The binder covers a surface made mostly of β-strands on a single-stranded DNA-binding protein from an Erysipelotrichia bacterium. It is a 68-residue minibinder that lays two helices across this surface.

Target sequence: MISDIVVTGTLGKKINSYLRELIIENFNNLTAKKENFIIPIADWFKNENGKFHNLKEGTFVFIRGRIESEAEIGLYVVAETLEIYSYGHVSSM

Starting binder: SREEQIRRLLRATARNFIRFMRRFRRNRHRYSRRDLRRIRRYVRDFLRTLRRFGDAELFAEVEAEAEQ

In silico complex, binder last:
Amino acid sequence: MISDIVVTGTLGKKINSYLRELIIENFNNLTAKKENFIIPIADWFKNENGKFHNLKEGTFVFIRGRIESEAEIGLYVVAETLEIYSYGHVSSM
Amino acid sequence: SREEQIRRLLRATARNFIRFMRRFRRNRHRYSRRDLRRIRRYVRDFLRTLRRFGDAELFAEVEAEAEQ
């Protein structure tokens, strides 16, 4: 477990009952093409009916949390605090 | 390896933060004083994360962008 990390990106599709894609947009200078880094993410409570799991696709988030690992999933982020960036404003959950 | 995957995550995140900080400066008039404090706190915390796990060049790049 790697604790106290900060990441940012956009929420993508649901992966399962508690995981979603976190999409971190990137640009590859070698190929001159946009490449996305994608990692699974859950909130702390891993609640299928929670606000985090049901946020709209494309929601841009700032996350402080930890990295956990599970055999079938690999590495994923657990959001301990999450703030939603909407155009011109920042709000927390 | 796990370490390599974490390093790739942090590198991708750093580039996203740099793009965000540039957009933030272009749109600074849209943010309240409270929003500015919250954004600055995230940048500081990301630099701390990057120092622990990122390379020195990436840390310096993000730090320089944050100082503008």

All structures here are computed, and whether a change helps or harms binding is a prediction that no experiment has checked. Each trial alters the working design, the best binder so far, and is compared with it.

## Trial 1

Q: What does F17D/D35E/Y42E do to the starting binder?

A: Predicted binding is greatly reduced, and no reliable pose emerges. Binder F17 lay against target V6 and T8, and Y42 against target V6, F62, I63 and E83. Acids probably suit this largely nonpolar patch poorly, though D35E at the edge may also contribute.

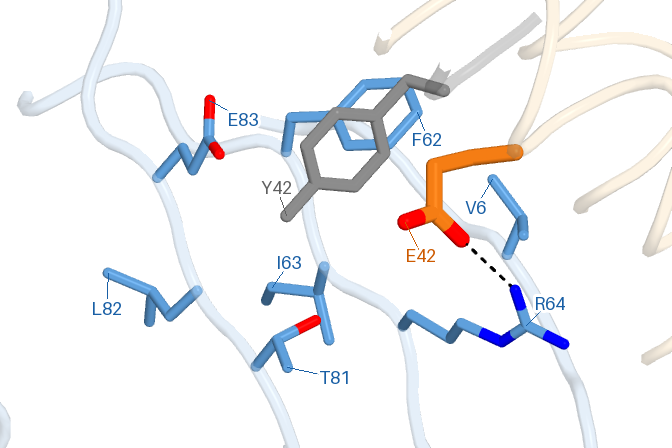
Y42E beside target V6, F62, I63 and E83, with the old side chain gray, the new one orange and target residues blue. The close-ups each come from a single predicted structure, whose polar contacts are dashed; the description keeps to bonds found in a majority of the models.

## Trial 2

Q: How does R2S/A12V/F20V fare?

A: Predicted binding is about unchanged, so the starting design stays. Binder S2 touches target M1 instead of L75, and V12 keeps target I24 and F37. Binder V20 trades target Y85 for F60 while holding F62. Both valines preserve nonpolar packing, which may explain the tolerance.

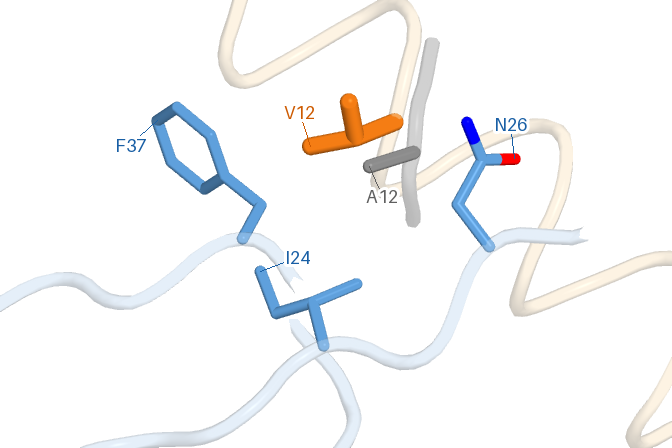
A12V with target I24, N26 and F37.

## Trial 3

Q: What is the effect of A12E/F53I?

A: The predicted effect is neutral. Binder E12 gives up target I24 but hydrogen-bonds to N26, perhaps an even exchange. On helix 2, I53 covers target I2 as the phenylalanine did.

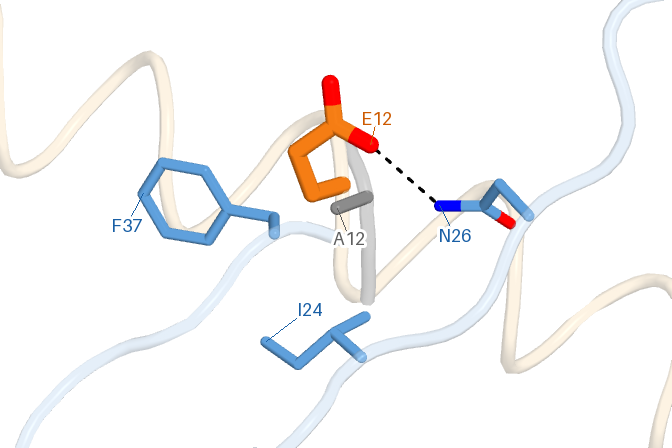
A12E near target I24, N26 and F37.

## Trial 4

Q: What happens with I6S/L9S/I39L?

A: It underperforms badly in silico, with no dependable placement. Binder I6 and L9 filled a hydrophobic patch formed by target I2, V7, F37, I39 and I67. Small, polar serines would leave it poorly covered, a likelier cause than the conservative I39L near target V90.

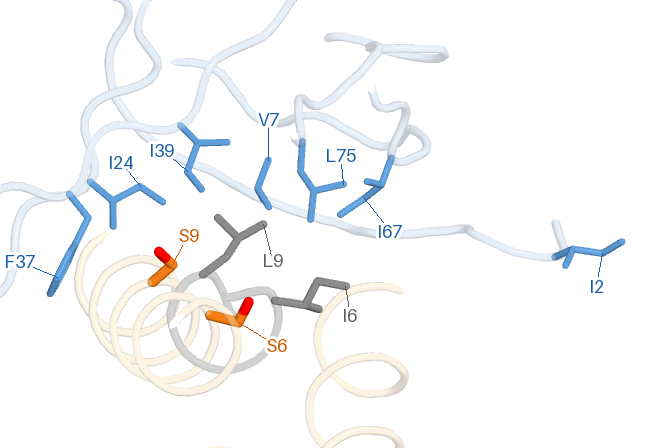
L9S and I6S with target I2, V7, F37, I39 and I67.

## Trial 5

Q: How does R30K/I39M/R48D compare?

A: It performs about equally in silico. Binder K30 loses the hydrogen bond to target Y87, M39 leaves target V90, and binder positions 48 and 52 lose their salt bridges to target D4. These contacts appear dispensable here.

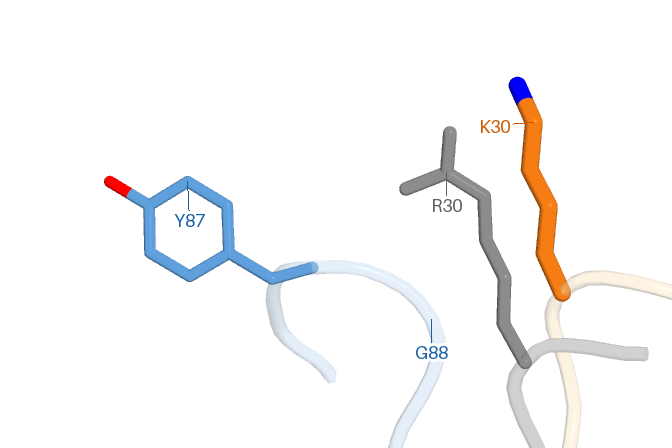
R30K beside target Y87 and G88.

## Trial 6

Q: What does R2E/R8A do?

A: Predicted binding is improved, and this becomes the working design. Near the start of helix 1, E2 keeps target L75 and adds a hydrogen bond to S69. Binder A8 still touches target F37 with a much smaller side chain. The new bond or the reduced positive charge may help, but the two changes cannot be separated.

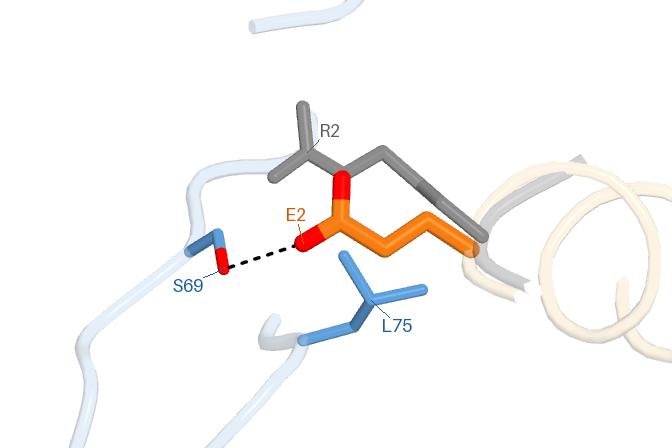
R2E with target S69 and L75.

## Trial 7

Q: What follows from L9F/R52K?

A: The predicted effect is negative. Binder F9 reaches more of the hydrophobic patch, including target I24 and V77, but binder A8, N16 and F17 lose packing contacts, suggesting that the ring displaces helix 1. Binder K52 also keeps the hydrogen bond to the backbone of target S3 but loses the one to D4.

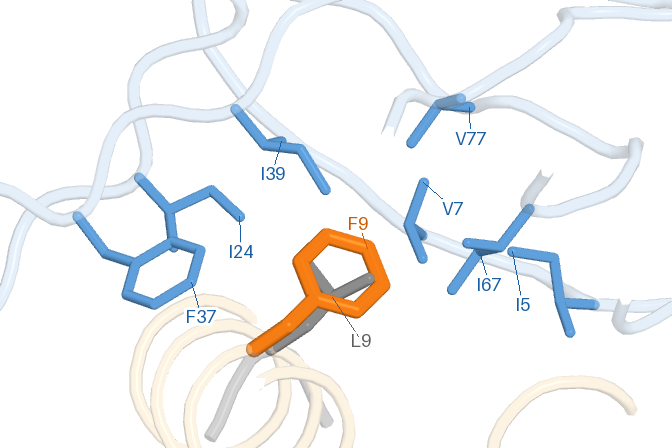
L9F among target V7, I24, F37, I39, I67 and V77.

## Trial 8

Q: How does A8W/D45M perform?

A: Predicted binding is sharply reduced, and the pose becomes uncertain. Methionine cannot form the salt bridge that binder D45 made with target R64. A rigid tryptophan might also crowd target F37, although the flexible arginine fitted there. Either change could be responsible.

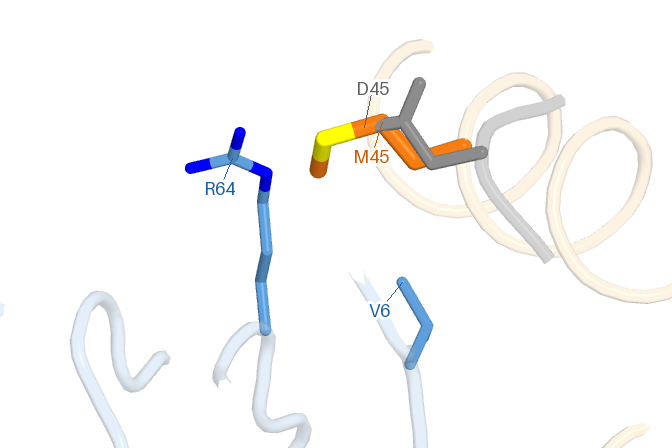
D45M beside target V6 and R64.

## Trial 9

Q: What comes of F17M/Y42I?

A: Predicted binding is essentially unchanged. Binder M17 keeps only target F62. Binder I42 still rests on target F62 and E83 without the tyrosine's hydrogen bond. Set beside trial 1, this suggests that nonpolar character matters more here than aromatic rings.

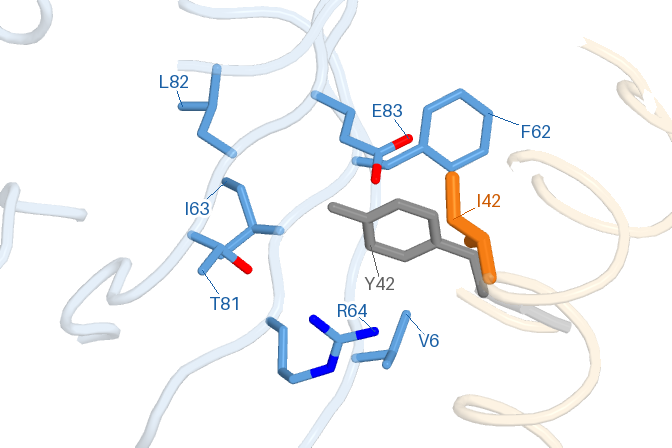
Y42I with target V6, F62, I63 and E83.

## Trial 10

Q: What does E2D/F46L do?

A: The predicted effect is negligible. The shorter binder D2 keeps target L75 but loses the bond to S69, while L46 still covers target V6. That bond alone therefore seems an unlikely explanation for trial 6.

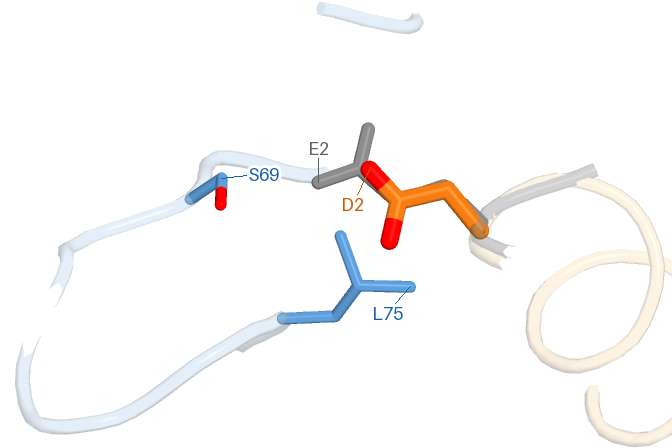
E2D near target S69 and L75.

## Trial 11

Q: How does Y31S/F46K/T49V fare?

A: It outperforms the working design in silico and replaces it. In the binder's loop, S31 gives up target Y85 and hydrogen-bonds to the backbone of G88. Binder K46 keeps packing on target V6 and adds a bond to its backbone, a dual role suited to lysine's long stem and charged tip. Binder V49 loses a bond to target D4 but offers target I5 a wholly nonpolar partner. On helix 1, T13 and N16 form new bonds with target T8. No single change can be credited.

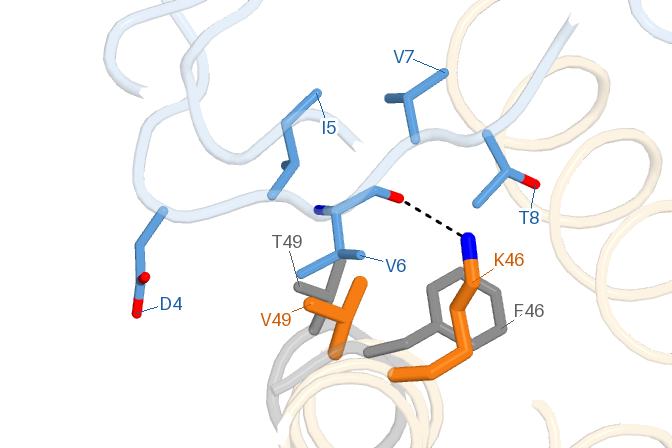
T49V and F46K along target D4, I5, V6, V7 and T8.

## Trial 12

Q: What is the effect of F17M/R34E/Y42I?

A: Predicted binding holds roughly level. Binder M17 keeps target T8, and position 34 has no lasting contact with either charge. Binder I42 loses hydrogen bonds to target F62, R64 and E83, yet packs against F62, E83 and V90, which apparently suffices.

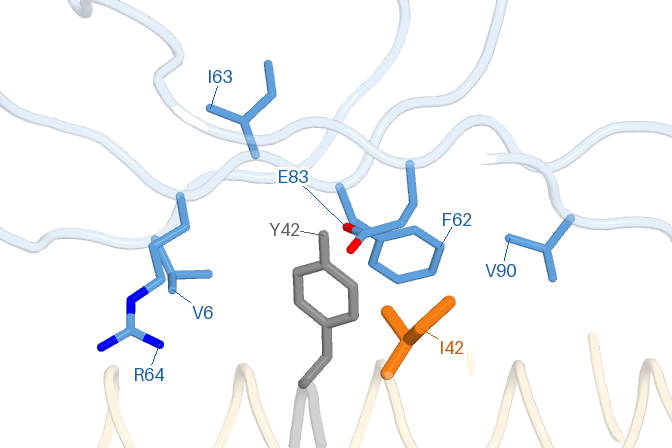
Y42I with target F62, R64, E83 and V90.

## Trial 13

Q: What happens with L9Y/R19T/D35N?

A: The predicted effect is strongly negative, with no trustworthy pose. Tyrosine brings bulk and a hydroxyl to where binder L9 met target F37, I39 and I67, echoing the ring in trial 7. However, binder R19's contact with target N26 and D35's bonds to target H89 and V90 are also at stake.

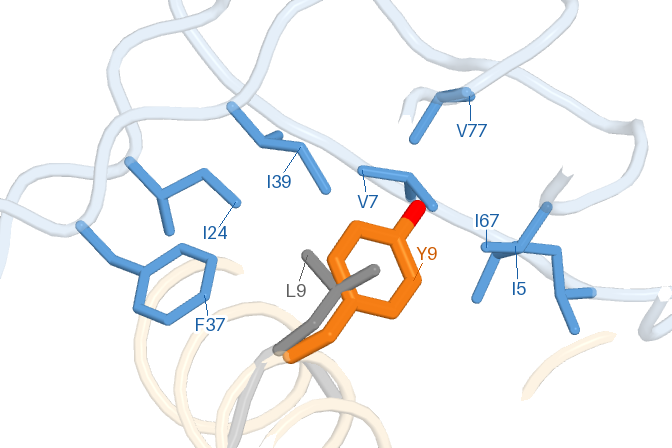
L9Y, laid onto the earlier design's pose, among target F37, I39 and I67.

## Trial 14

Q: How does I6V/F17M compare?

A: It underperforms by a wide margin in silico. Binder V6 keeps target I67 but exchanges I2 for L75, M17 only grazes target V6 and T8, and several hydrogen bonds elsewhere disappear. F17M was tolerated alongside Y42I, so suspicion falls on the shorter residue 6, though these small shifts do not fully explain the drop.

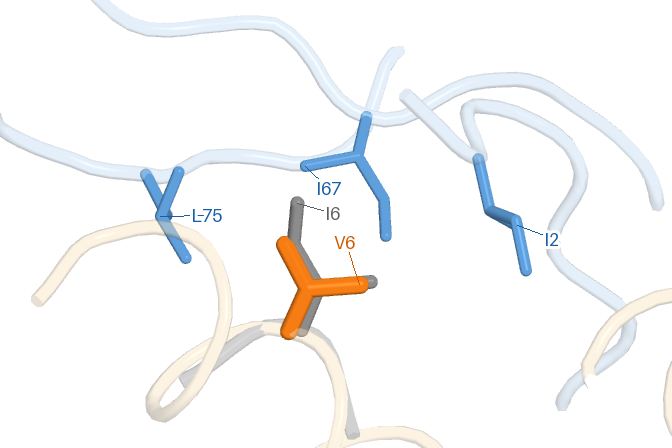
I6V with target I2, I67 and L75.

## Trial 15

Q: What does A12E/F20V/F24I do?

A: Predicted binding is heavily reduced, leaving the placement unresolved. Binder F20 and F24 covered an aromatic patch of target F60, F62 and Y85, and shrinking both probably uncovers it. A12E and F20V were each tolerated earlier, which points toward F24I, but that was in the starting design.

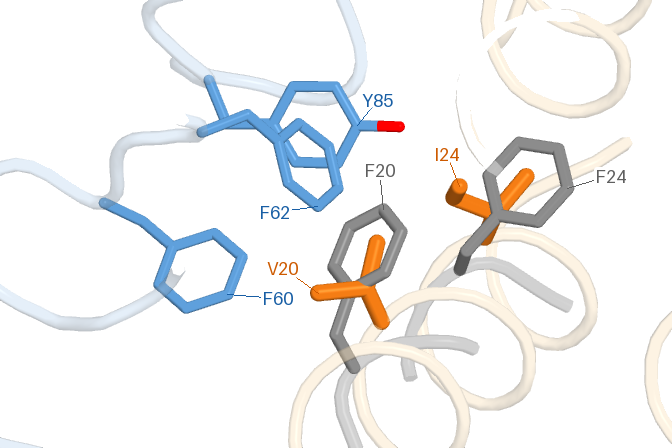
F20V and F24I beside target F60, F62 and Y85.

## Trial 16

Q: What comes of F20I/Y42D?

A: The predicted effect is large and negative, and no convincing complex forms. Both binder rings lay against target F62. Aspartate at 42 would put a charge beside that ring and near target E83, plausibly repeating the problem of trial 1. The smaller I20 may add to it.

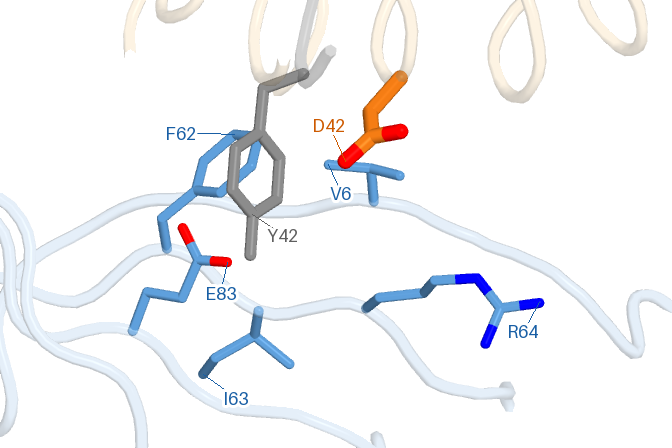
Y42D with target V6, F62, R64 and E83.

## Trial 17

Q: How does R15W/I39D perform?

A: It falls far behind in silico, without a settled pose. Binder R15 only brushed target N26, whereas binder I39 rested on target V90. Methionine was tolerated at 39, so a charge in this nonpolar spot is a likelier problem than losing the contact. The tryptophan's role is unknown.

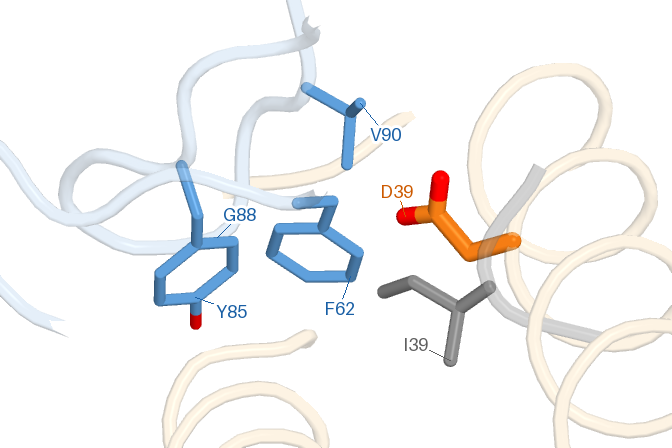
I39D, laid onto the earlier design's pose, near target F62, Y85 and V90.

## Trial 18

Q: What follows from Q5R/N16A?

A: Predicted binding is much reduced, and the binder has no clear placement. Binder N16 hydrogen-bonded to target T8 and the backbone of E25, links that alanine's methyl group cannot supply. This is a plausible cause, although Q5R also alters a contact with target L75.

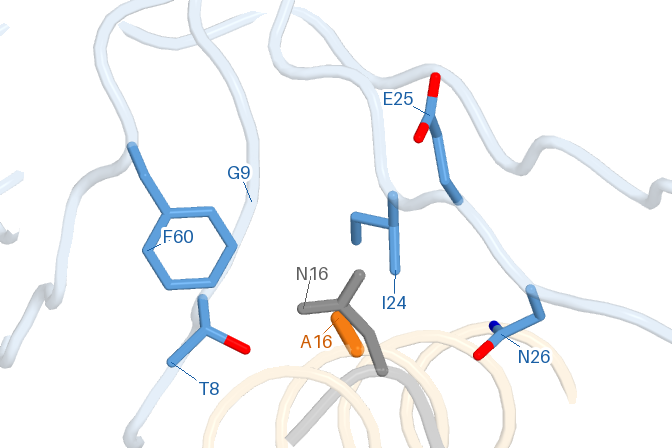
N16A, laid onto the earlier design's pose, with target T8, I24, E25 and N26.

## Trial 19

Q: What does A12V/F24L do?

A: The predicted effect is severely negative, and the pose is again unreliable. Binder F24 loses the ring that met target Y85, a contact that may matter more now that binder Y31 is gone. Valine at 12 was tolerated in trial 2, but could fit less well now that this position's backbone bonds to target N26.

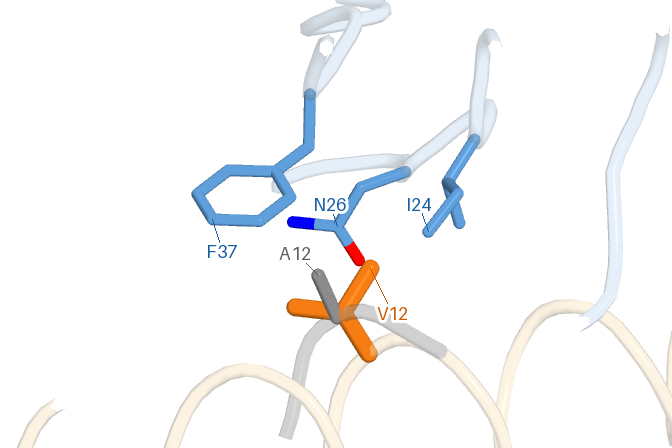
A12V beside target I24, N26 and F37.

## The final design

The best design comes from trial 11 and carries R2E/R8A/Y31S/F46K/T49V. Its predicted binding is greatly improved over the start, and its interface is modelled with confidence.

Final binder: SEEEQIRALLRATARNFIRFMRRFRRNRHRSSRRDLRRIRRYVRDKLRVLRRFGDAELFAEVEAEAEQ

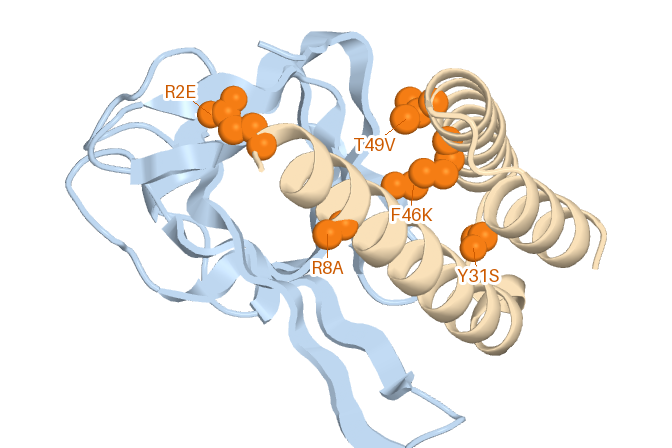
The final complex, with the target pale blue, the binder pale orange and side chains that differ from the start as orange spheres.

## What this target wants

Because the changes came in groups, preferences at single positions are inferences. On helix 1, the predictions favor isoleucine at binder position 6 and leucine at 9, over target I2, F37, I39 and I67. They favor asparagine at 16 for bonds to target T8 and E25, and phenylalanines at 20 and especially 24, over target F60, F62 and Y85. An acid at 2 with alanine at 8 also does well.

On helix 2, they favor nonpolar packing at binder positions 39 and 42, near target V90 and F62, and aspartate at 45 opposite target R64. Lysine at 46 and valine at 49, along target V6 and I5, are favored together with serine at loop position 31.

The predictions argue against acids at binder positions 17, 39 and 42, smaller residues at 6, serine or aromatic rings at 9, and losing the amide at 16 or the ring at 24.